# Mutations at the interface of a minibinder with TsaE

The target is the tRNA threonylcarbamoyladenosine biosynthesis protein TsaE from the Parcubacteria group, and the sequence shown may be a single domain of it.

Target sequence: MKIYHSFSSEDTKVLGGALARALLREKRRRAHATVLALAGELGSGKTTFVQGFFRALGVRARAASPTFILMRRTPLRGKKFRKVFHIDAYRTKRPEDFVALGIREVFADPGNLVLIEWADKIKNILPPRAIRLSFAHKKDPDERKIVIRDHA

The site centers on the target helix that runs through D11, V14, A18, R21 and R25. Around it lie a strand carrying K2, Y4 and H5, loop residues F7 and K27, and another helix carrying R55 and A56. The binder is a helical protein of 93 residues.

Starting binder sequence: MEIEEILEEVEEIYEEVKDIKGVQDNFKYYLKVLEEFVKNNKGKKLKKDELQDILFFLFAMIELLEDKDVPDDIYARLEKIIDKLEELIEKRQ

Predicted starting complex, target first:
């Protein structure tokens, strides 16, 4: 369990990019997708973190959350990761809708990076080795606490 | 030892970049975390997990500077530090 403090939206983006770089340089190869399960209240920094993560991957498009389309896929030119998926489960009433979209095949492919906002909404279909990120507000309105749990 | 040398190089980098807008507070925070690792572990080996934490903050330093107007040698120096730290991590249990 790792605890990080963010003092601005830019700091939250920096931490997101730092995690992306760490995953790109990790020498161990996972037998499955690298899944990041983001949880936290509205405005707790999840989307900002994802923006920083995509920036470090060289994905320059704005990382707007795919709230109404559920899942966005972006190809990558890297050798380790070939695609990044951005999933927003905020409006999900039925986790099975993601199964119908092929999320199990996405989780099975070690060439995939998967970022899931509001992951608690689909907790029952998350892979057991998902990296769990918790975002919390702090007393200062610009401050966030980010907890990262990786089963390694 | 090697982690103390890494701290010294990062301190030099901080002095070169601290006046760039948007850098000082965040970089100083990341540097302070590194200083605490060195201080709290003087005379003993850092664990693999602790070295991985330091590595994460080095990646944060690169990300902080990515869209800033910094000399190109700053990135090369940080990448060399990252490479040294990864070697240390490989040798730890």
């Amino acid at each position: 369990m790792k605890i990080y403090h963010s003092f601005s939206s830019e700091d939250t983006k920096v931490l997101g990019g730092a995690l992306a770089r760490a995953l790109l340089r990790e020498k161990r190869r996972r037998a499955h997708a690298t899944v990041l399960a983001l949880a936290g209240e509205l405005g707790s920094g999840k989307t900002t973190f994802v923006q920083g993560f995509f920036r470090a991957l060289g994905v320059r498009a704005r990382a707007a959350s795919p709230t109404f389309i559920l899942m966005r896929r972006t190809p990558l030119r890297g050798k380790k990761f070939r695609k990044v998926f951005h999933i927003d489960a905020y409006r999900t009433k039925r986790p099975e809708d993601f199964v119908a979209l092929g999320i199990r095949e996405v989780f099975a492919d070690p060439g995939n990076l998967v970022l899931i906002e509001w992951a608690d909404k689909i907790k029952n279909i998350l892979p057991p080795r998902a990296i769990r990120l918790s975002f919390a507000h702090k007393k200062d309105p610009d401050e966030r606490k980010i907890v990262i749990r990786d089963h390694a | 030892m090697e982690i103390e040398e890494i701290l010294e190089e990062v301190e030099e980098i901080y002095e070169e970049v601290k006046d760039i807008k948007g850098v000082q507070d965040n970089f100083k925070y990341y540097l302070k975390v590194l200083e605490e690792f060195v201080k709290n572990n003087k005379g003993k080996k850092l664990k693999k997990d602790e070295l991985q934490d330091i590595l994460f903050f080095l990646f944060a330093m690169i990300e902080l500077l990515e869209d800033k107007d910094v000399p190109d040698d700053i990135y090369a120096r940080l990448e060399k530090i990252i490479d040294k730290l990864e070697e240390l991590i490989e040798k730890r249990q």

All structures and binding outcomes here come from computation, not experiment. Each candidate carries mutations in the binder and is compared with the parent sequence, meaning the best design up to that point.

## The helix face and the neighboring strand

With Y29F and F59V, the binder is predicted to bind far less avidly. In the parent, Y29 rests against target F7, and F59 spreads over target A18, R21, A22 and R25. The candidate has no reliable bound model. Valine probably covers less of that surface, but its effect cannot be separated from removal of the tyrosine hydroxyl, and neither mutation is kept.

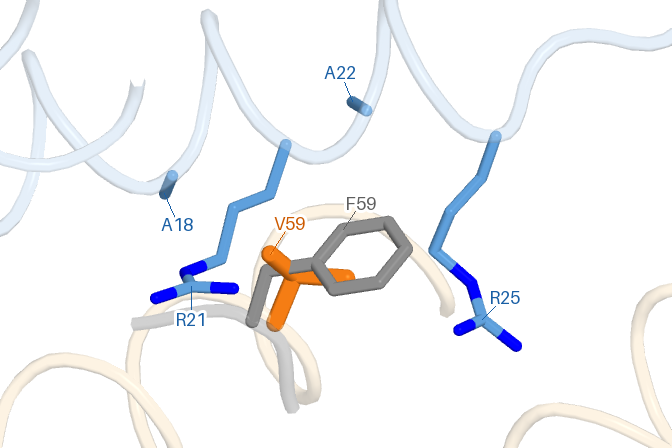
F59V beside target A18, R21, A22 and R25, with the old side chain in gray, the new one in orange and target residues in blue. The close-ups each come from a single predicted structure, whose polar contacts are dashed; the text goes by what most predictions agree on, which may be fewer bonds.

D49S against the parent sequence is roughly a tie in predicted binding. Serine gives up the salt bridge to target K2 but preserves the backbone hydrogen bond with that residue. The charge pair appears to add little, perhaps because binder D53 also pairs with K2. The parent stays in place.

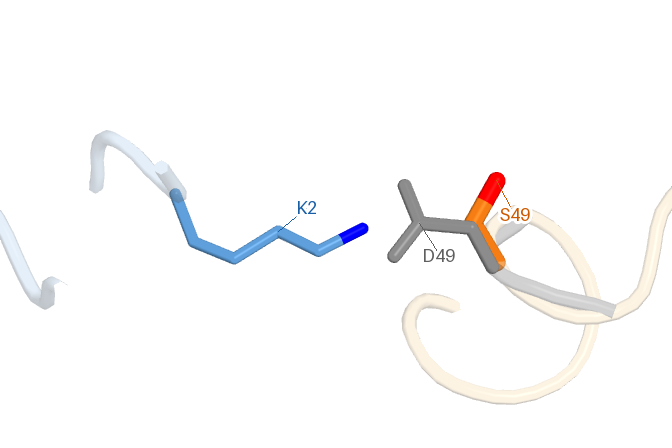
D49S beside target K2.

Our calculations indicate that A60F strongly disfavors complex formation. Binder A60 only grazes target V14 and A18, and with phenylalanine there the binder cannot be placed with confidence. Light contact need not mean spare room: the helices probably approach too closely to admit a ring. Alanine is retained.

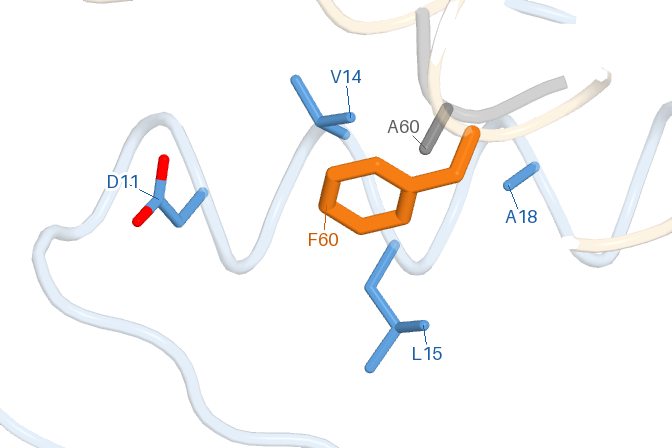
A60F with target D11, V14, L15 and A18.

## Charged and polar contacts around the helix

With E63T and I82E, the binder is expected to bind less avidly. Binder E63 lies against target V14, G17, R21 and A56 and forms salt bridges with R21 and R55. Threonine keeps only the packing on V14 and G17. Binder E82 touches target R25, as isoleucine does, and adds salt bridges to R21 and R25, while binder E79 loses its own to R25. The new pairs may not make up for those lost at position 63, although the two mutations are not separated here. Both are dropped.

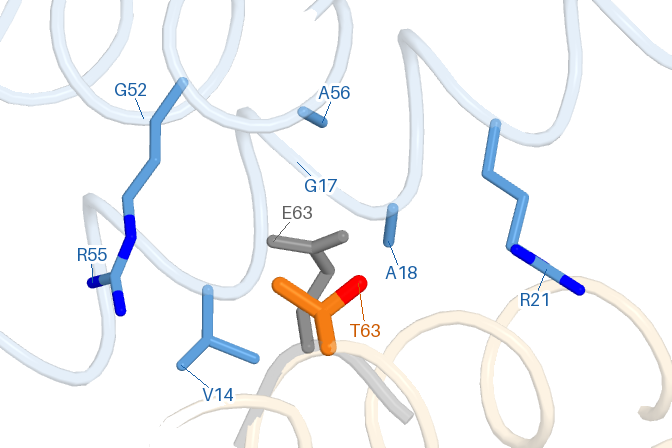
E63T with target V14, G17, A18, R21, G52, R55 and A56.

Y30D with D49E, set against the parent sequence, gives the parent a large predicted advantage. Binder Y30 hydrogen-bonds to target D11 and covers V14, while binder D49 engages target K2. No dependable complex emerges for the candidate, which is discarded. Aspartate at 30 is the likelier cause, since it removes a ring and brings negative charge toward D11, whereas glutamate at 49 conserves the charge. Neither is tested alone.

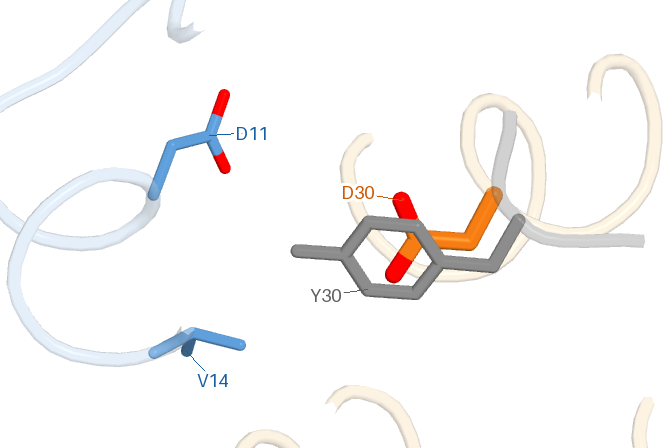
Y30D beside target D11 and V14.

The calculations indicate that E63K heavily disfavors the complex. The mutation reverses the charge of a side chain that pairs with target R21 and R55, and the model no longer settles on a convincing arrangement. Repulsion between lysine and those arginines is a plausible explanation. Glutamate remains.

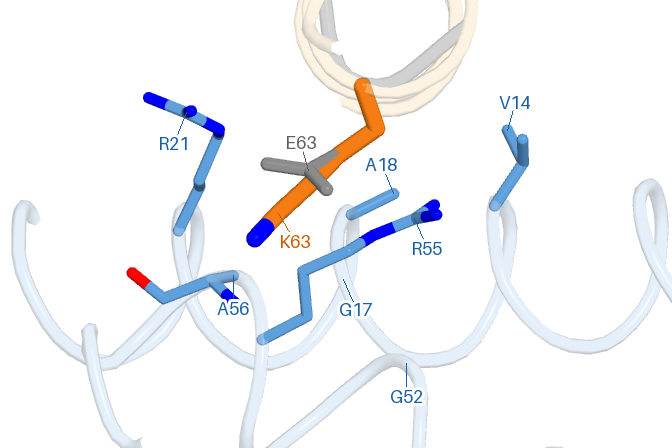
E63K, laid onto the parent's pose, with target V14, G17, A18, R21, G52, R55 and A56.

## Binder helix 4 and the far end of the site

With E90S, the binder is predicted to bind about as before. The salt bridge from binder E90 to target K27 disappears, and serine finds no lasting partner. A peripheral pair of flexible side chains may be worth little when water can solvate both. The mutation is not adopted.

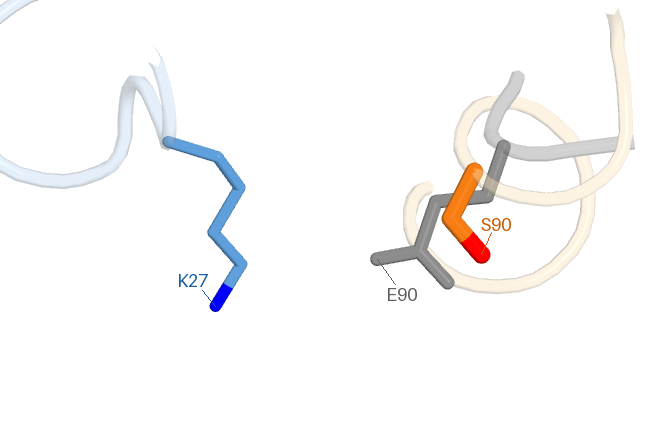
E90S beside target K27.

I82R against the parent sequence yields a predicted advantage for the candidate. Like isoleucine, the new arginine lies against target R25, but it brings like charges together, and binder E79 loses its salt bridge to R25. These contacts do not explain the gain. Neighboring binder acids such as D83 and E86 might offset the added charge, but that is conjecture. I82R enters the parent sequence.

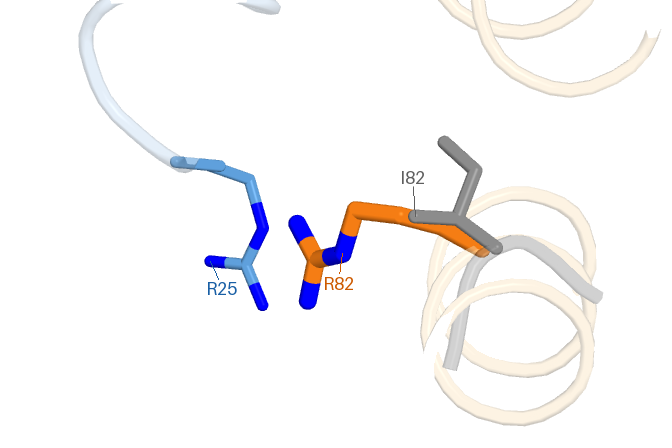
I82R beside target R25.

## Binder helix 2 and the strand side of the site

Our calculations indicate that N26L and F57Y together favor complex formation. Binder N26 scarcely reaches target E10 and D11, whereas leucine packs against both, presumably along the carbon portions of their side chains. Tyrosine at 57 rests on target Y4 just as phenylalanine does. The backbone hydrogen bond between binder D49 and target K2, seen in the starting design, also reappears. The clearer contact change is at 26, but the gain belongs to the pair, and both mutations are carried forward.

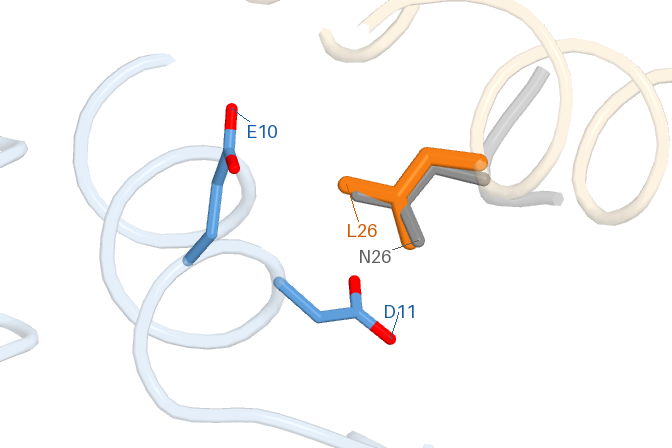
N26L beside target E10 and D11.

With Y29R, the binder is expected to bind more avidly. Arginine preserves the tyrosine's packing on target F7, and adds a salt bridge to target D11 and a hydrogen bond to the backbone of target H5. Elsewhere, binder E63 picks up contact with target A56. Arginine seems suited to this spot because its long stem can lie along a ring while its charged tip reaches polar partners. Y29R joins the parent sequence.

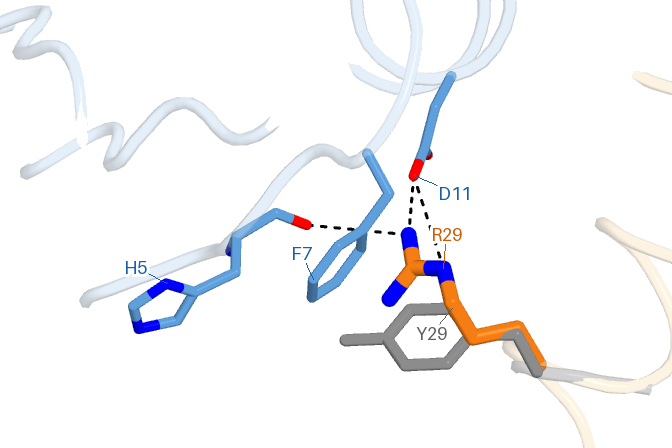
Y29R with target H5, F7 and D11.

## The nonpolar center

F56R against the parent sequence leaves the parent far ahead in predicted binding. Binder F56 occupies a hydrophobic patch formed by target Y4, L15, A18 and L19, and the arginine candidate has no trustworthy bound model. This patch offers no acidic partner, so the mutation probably trades good ring packing for a buried, unpaired charge. Phenylalanine stays.

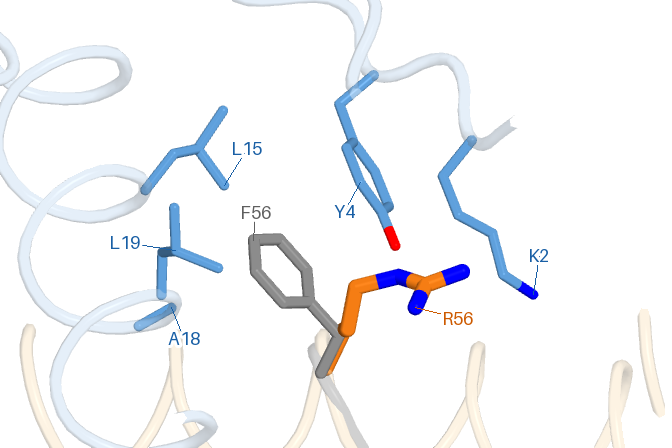
F56R, laid onto the parent's pose, with target K2, Y4, L15, A18 and L19.

The calculations indicate that F59D with A60V strongly disfavors the complex. In the parent, F59 covers target A18, R21, A22 and R25, and A60 brushes target V14, L15 and A18. The candidate's placement is too uncertain to assign contacts. Aspartate removes a broad nonpolar surface and branched valine may crowd the target helix, but this candidate alone cannot apportion the loss. Neither mutation is retained.

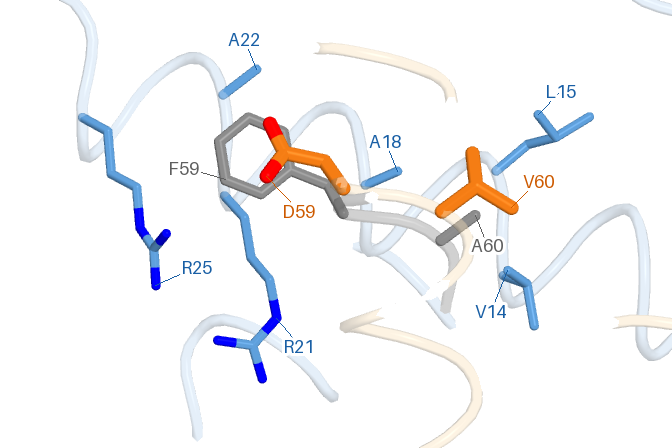
F59D and A60V with target V14, L15, A18, R21, A22 and R25.

With A60H, the binder is predicted to bind much less avidly. Histidine replaces the methyl group facing target V14, L15 and A18, and again no credible complex results. Polar and nonpolar rings fare alike here, which points to size as the problem. The parent is unchanged.

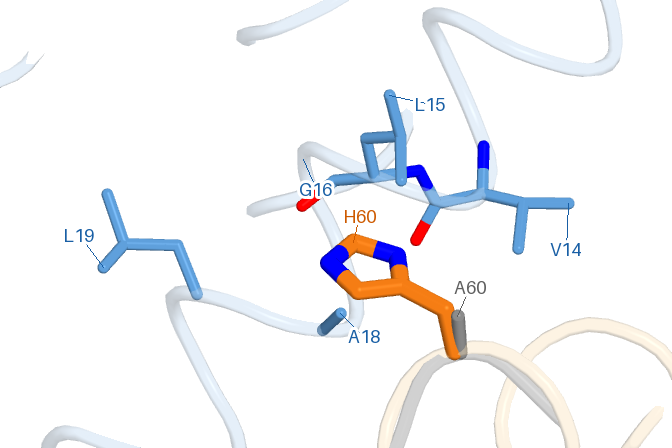
A60H, laid onto the parent's pose, with target V14, L15, G16, A18 and L19.

## The flanks of the central patch

R29V against the parent sequence shows a wide predicted margin for the parent. Valine makes no persistent contact with the target, so the interactions with target H5, F7 and D11 all vanish. Binder D53 also loses a hydrogen bond to target Y4, and binder E90 its packing on target K27. Valine is apparently too short to span a gap that tyrosine and arginine both cross. Arginine is kept.

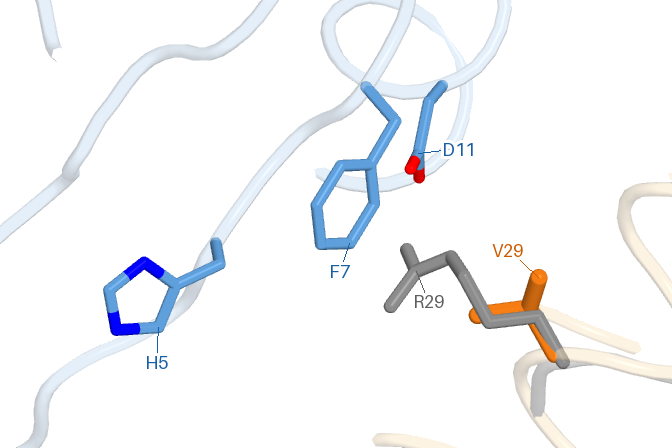
R29V with target H5, F7 and D11.

Our calculations indicate that F59I with E63A disfavors complex formation. Isoleucine at 59 still meets target A18, R21 and A22 but no longer reaches R25. Alanine at 63 forfeits the salt bridges to target R21 and R55 and only skims the helix. Binder I62 loses contact with target R21, while binder Y30 gains contact with target L15. Either mutation could contribute to the loss, and both are set aside.

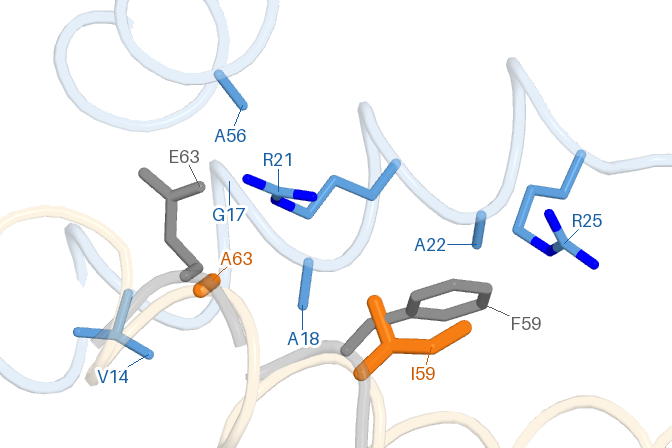
F59I and E63A with target V14, G17, A18, R21, A22, R25 and A56.

With F59D alone, the binder is expected to bind less avidly. Aspartate touches target A18 and R21 but not A22 or R25, and forms no salt bridge despite the nearby arginines. Binder E86 loses its pairing with target R25 as binder E79 regains one; binder Y30 reaches target L15, and binder E90 stops packing on target K27. Position 59 thus seems to need surface coverage more than complementary charge. The loss is milder than with F59D and A60V together, which implicates the valine in that larger drop. The parent stands.

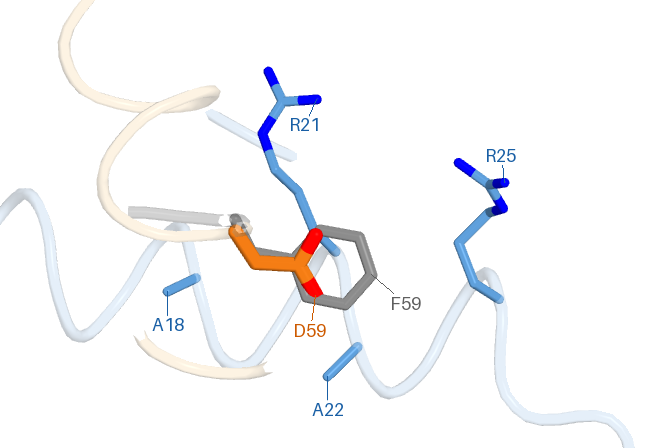
F59D with target A18, R21, A22 and R25.

## The complete interface

The best design carries N26L, Y29R, F57Y and I82R. It is predicted to bind far better than the starting design, and its interface is modelled with confidence.

Final binder sequence: MEIEEILEEVEEIYEEVKDIKGVQDLFKRYLKVLEEFVKNNKGKKLKKDELQDILFYLFAMIELLEDKDVPDDIYARLEKIRDKLEELIEKRQ

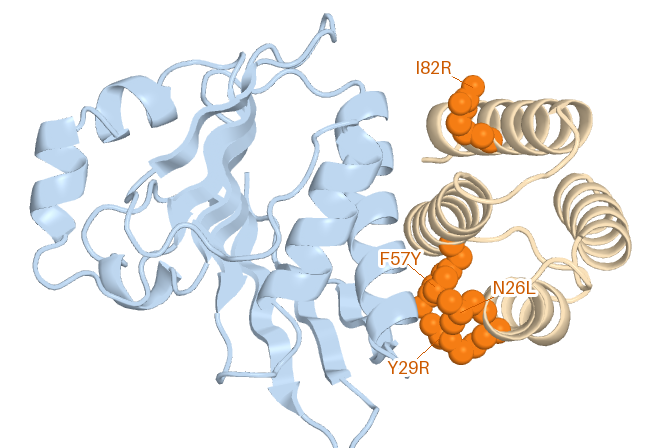
The whole final complex, with the target in pale blue, the binder in pale orange and side chains that differ from the start as orange spheres.

The predictions favor a nonpolar center on the binder: phenylalanine at 56 against target Y4, L15, A18 and L19, phenylalanine at 59 across target A18, R21, A22 and R25, and a small alanine at 60. Beside it, they favor glutamate at 63, paired with target R21 and R55, and arginine at 29, reaching target H5, F7 and D11.

Binder L26 and Y57 are supported only as a pair, and Y30 appears worth keeping, though it is never mutated alone. Arginine at 82 is favored for reasons the contacts leave open. The outlying salt bridges from binder positions 49 and 90 each appear dispensable.

The changes to avoid, by these predictions, are added bulk at 60, positive charge at 56 or 63, a small acid in place of the ring at 59, and a short side chain at 29.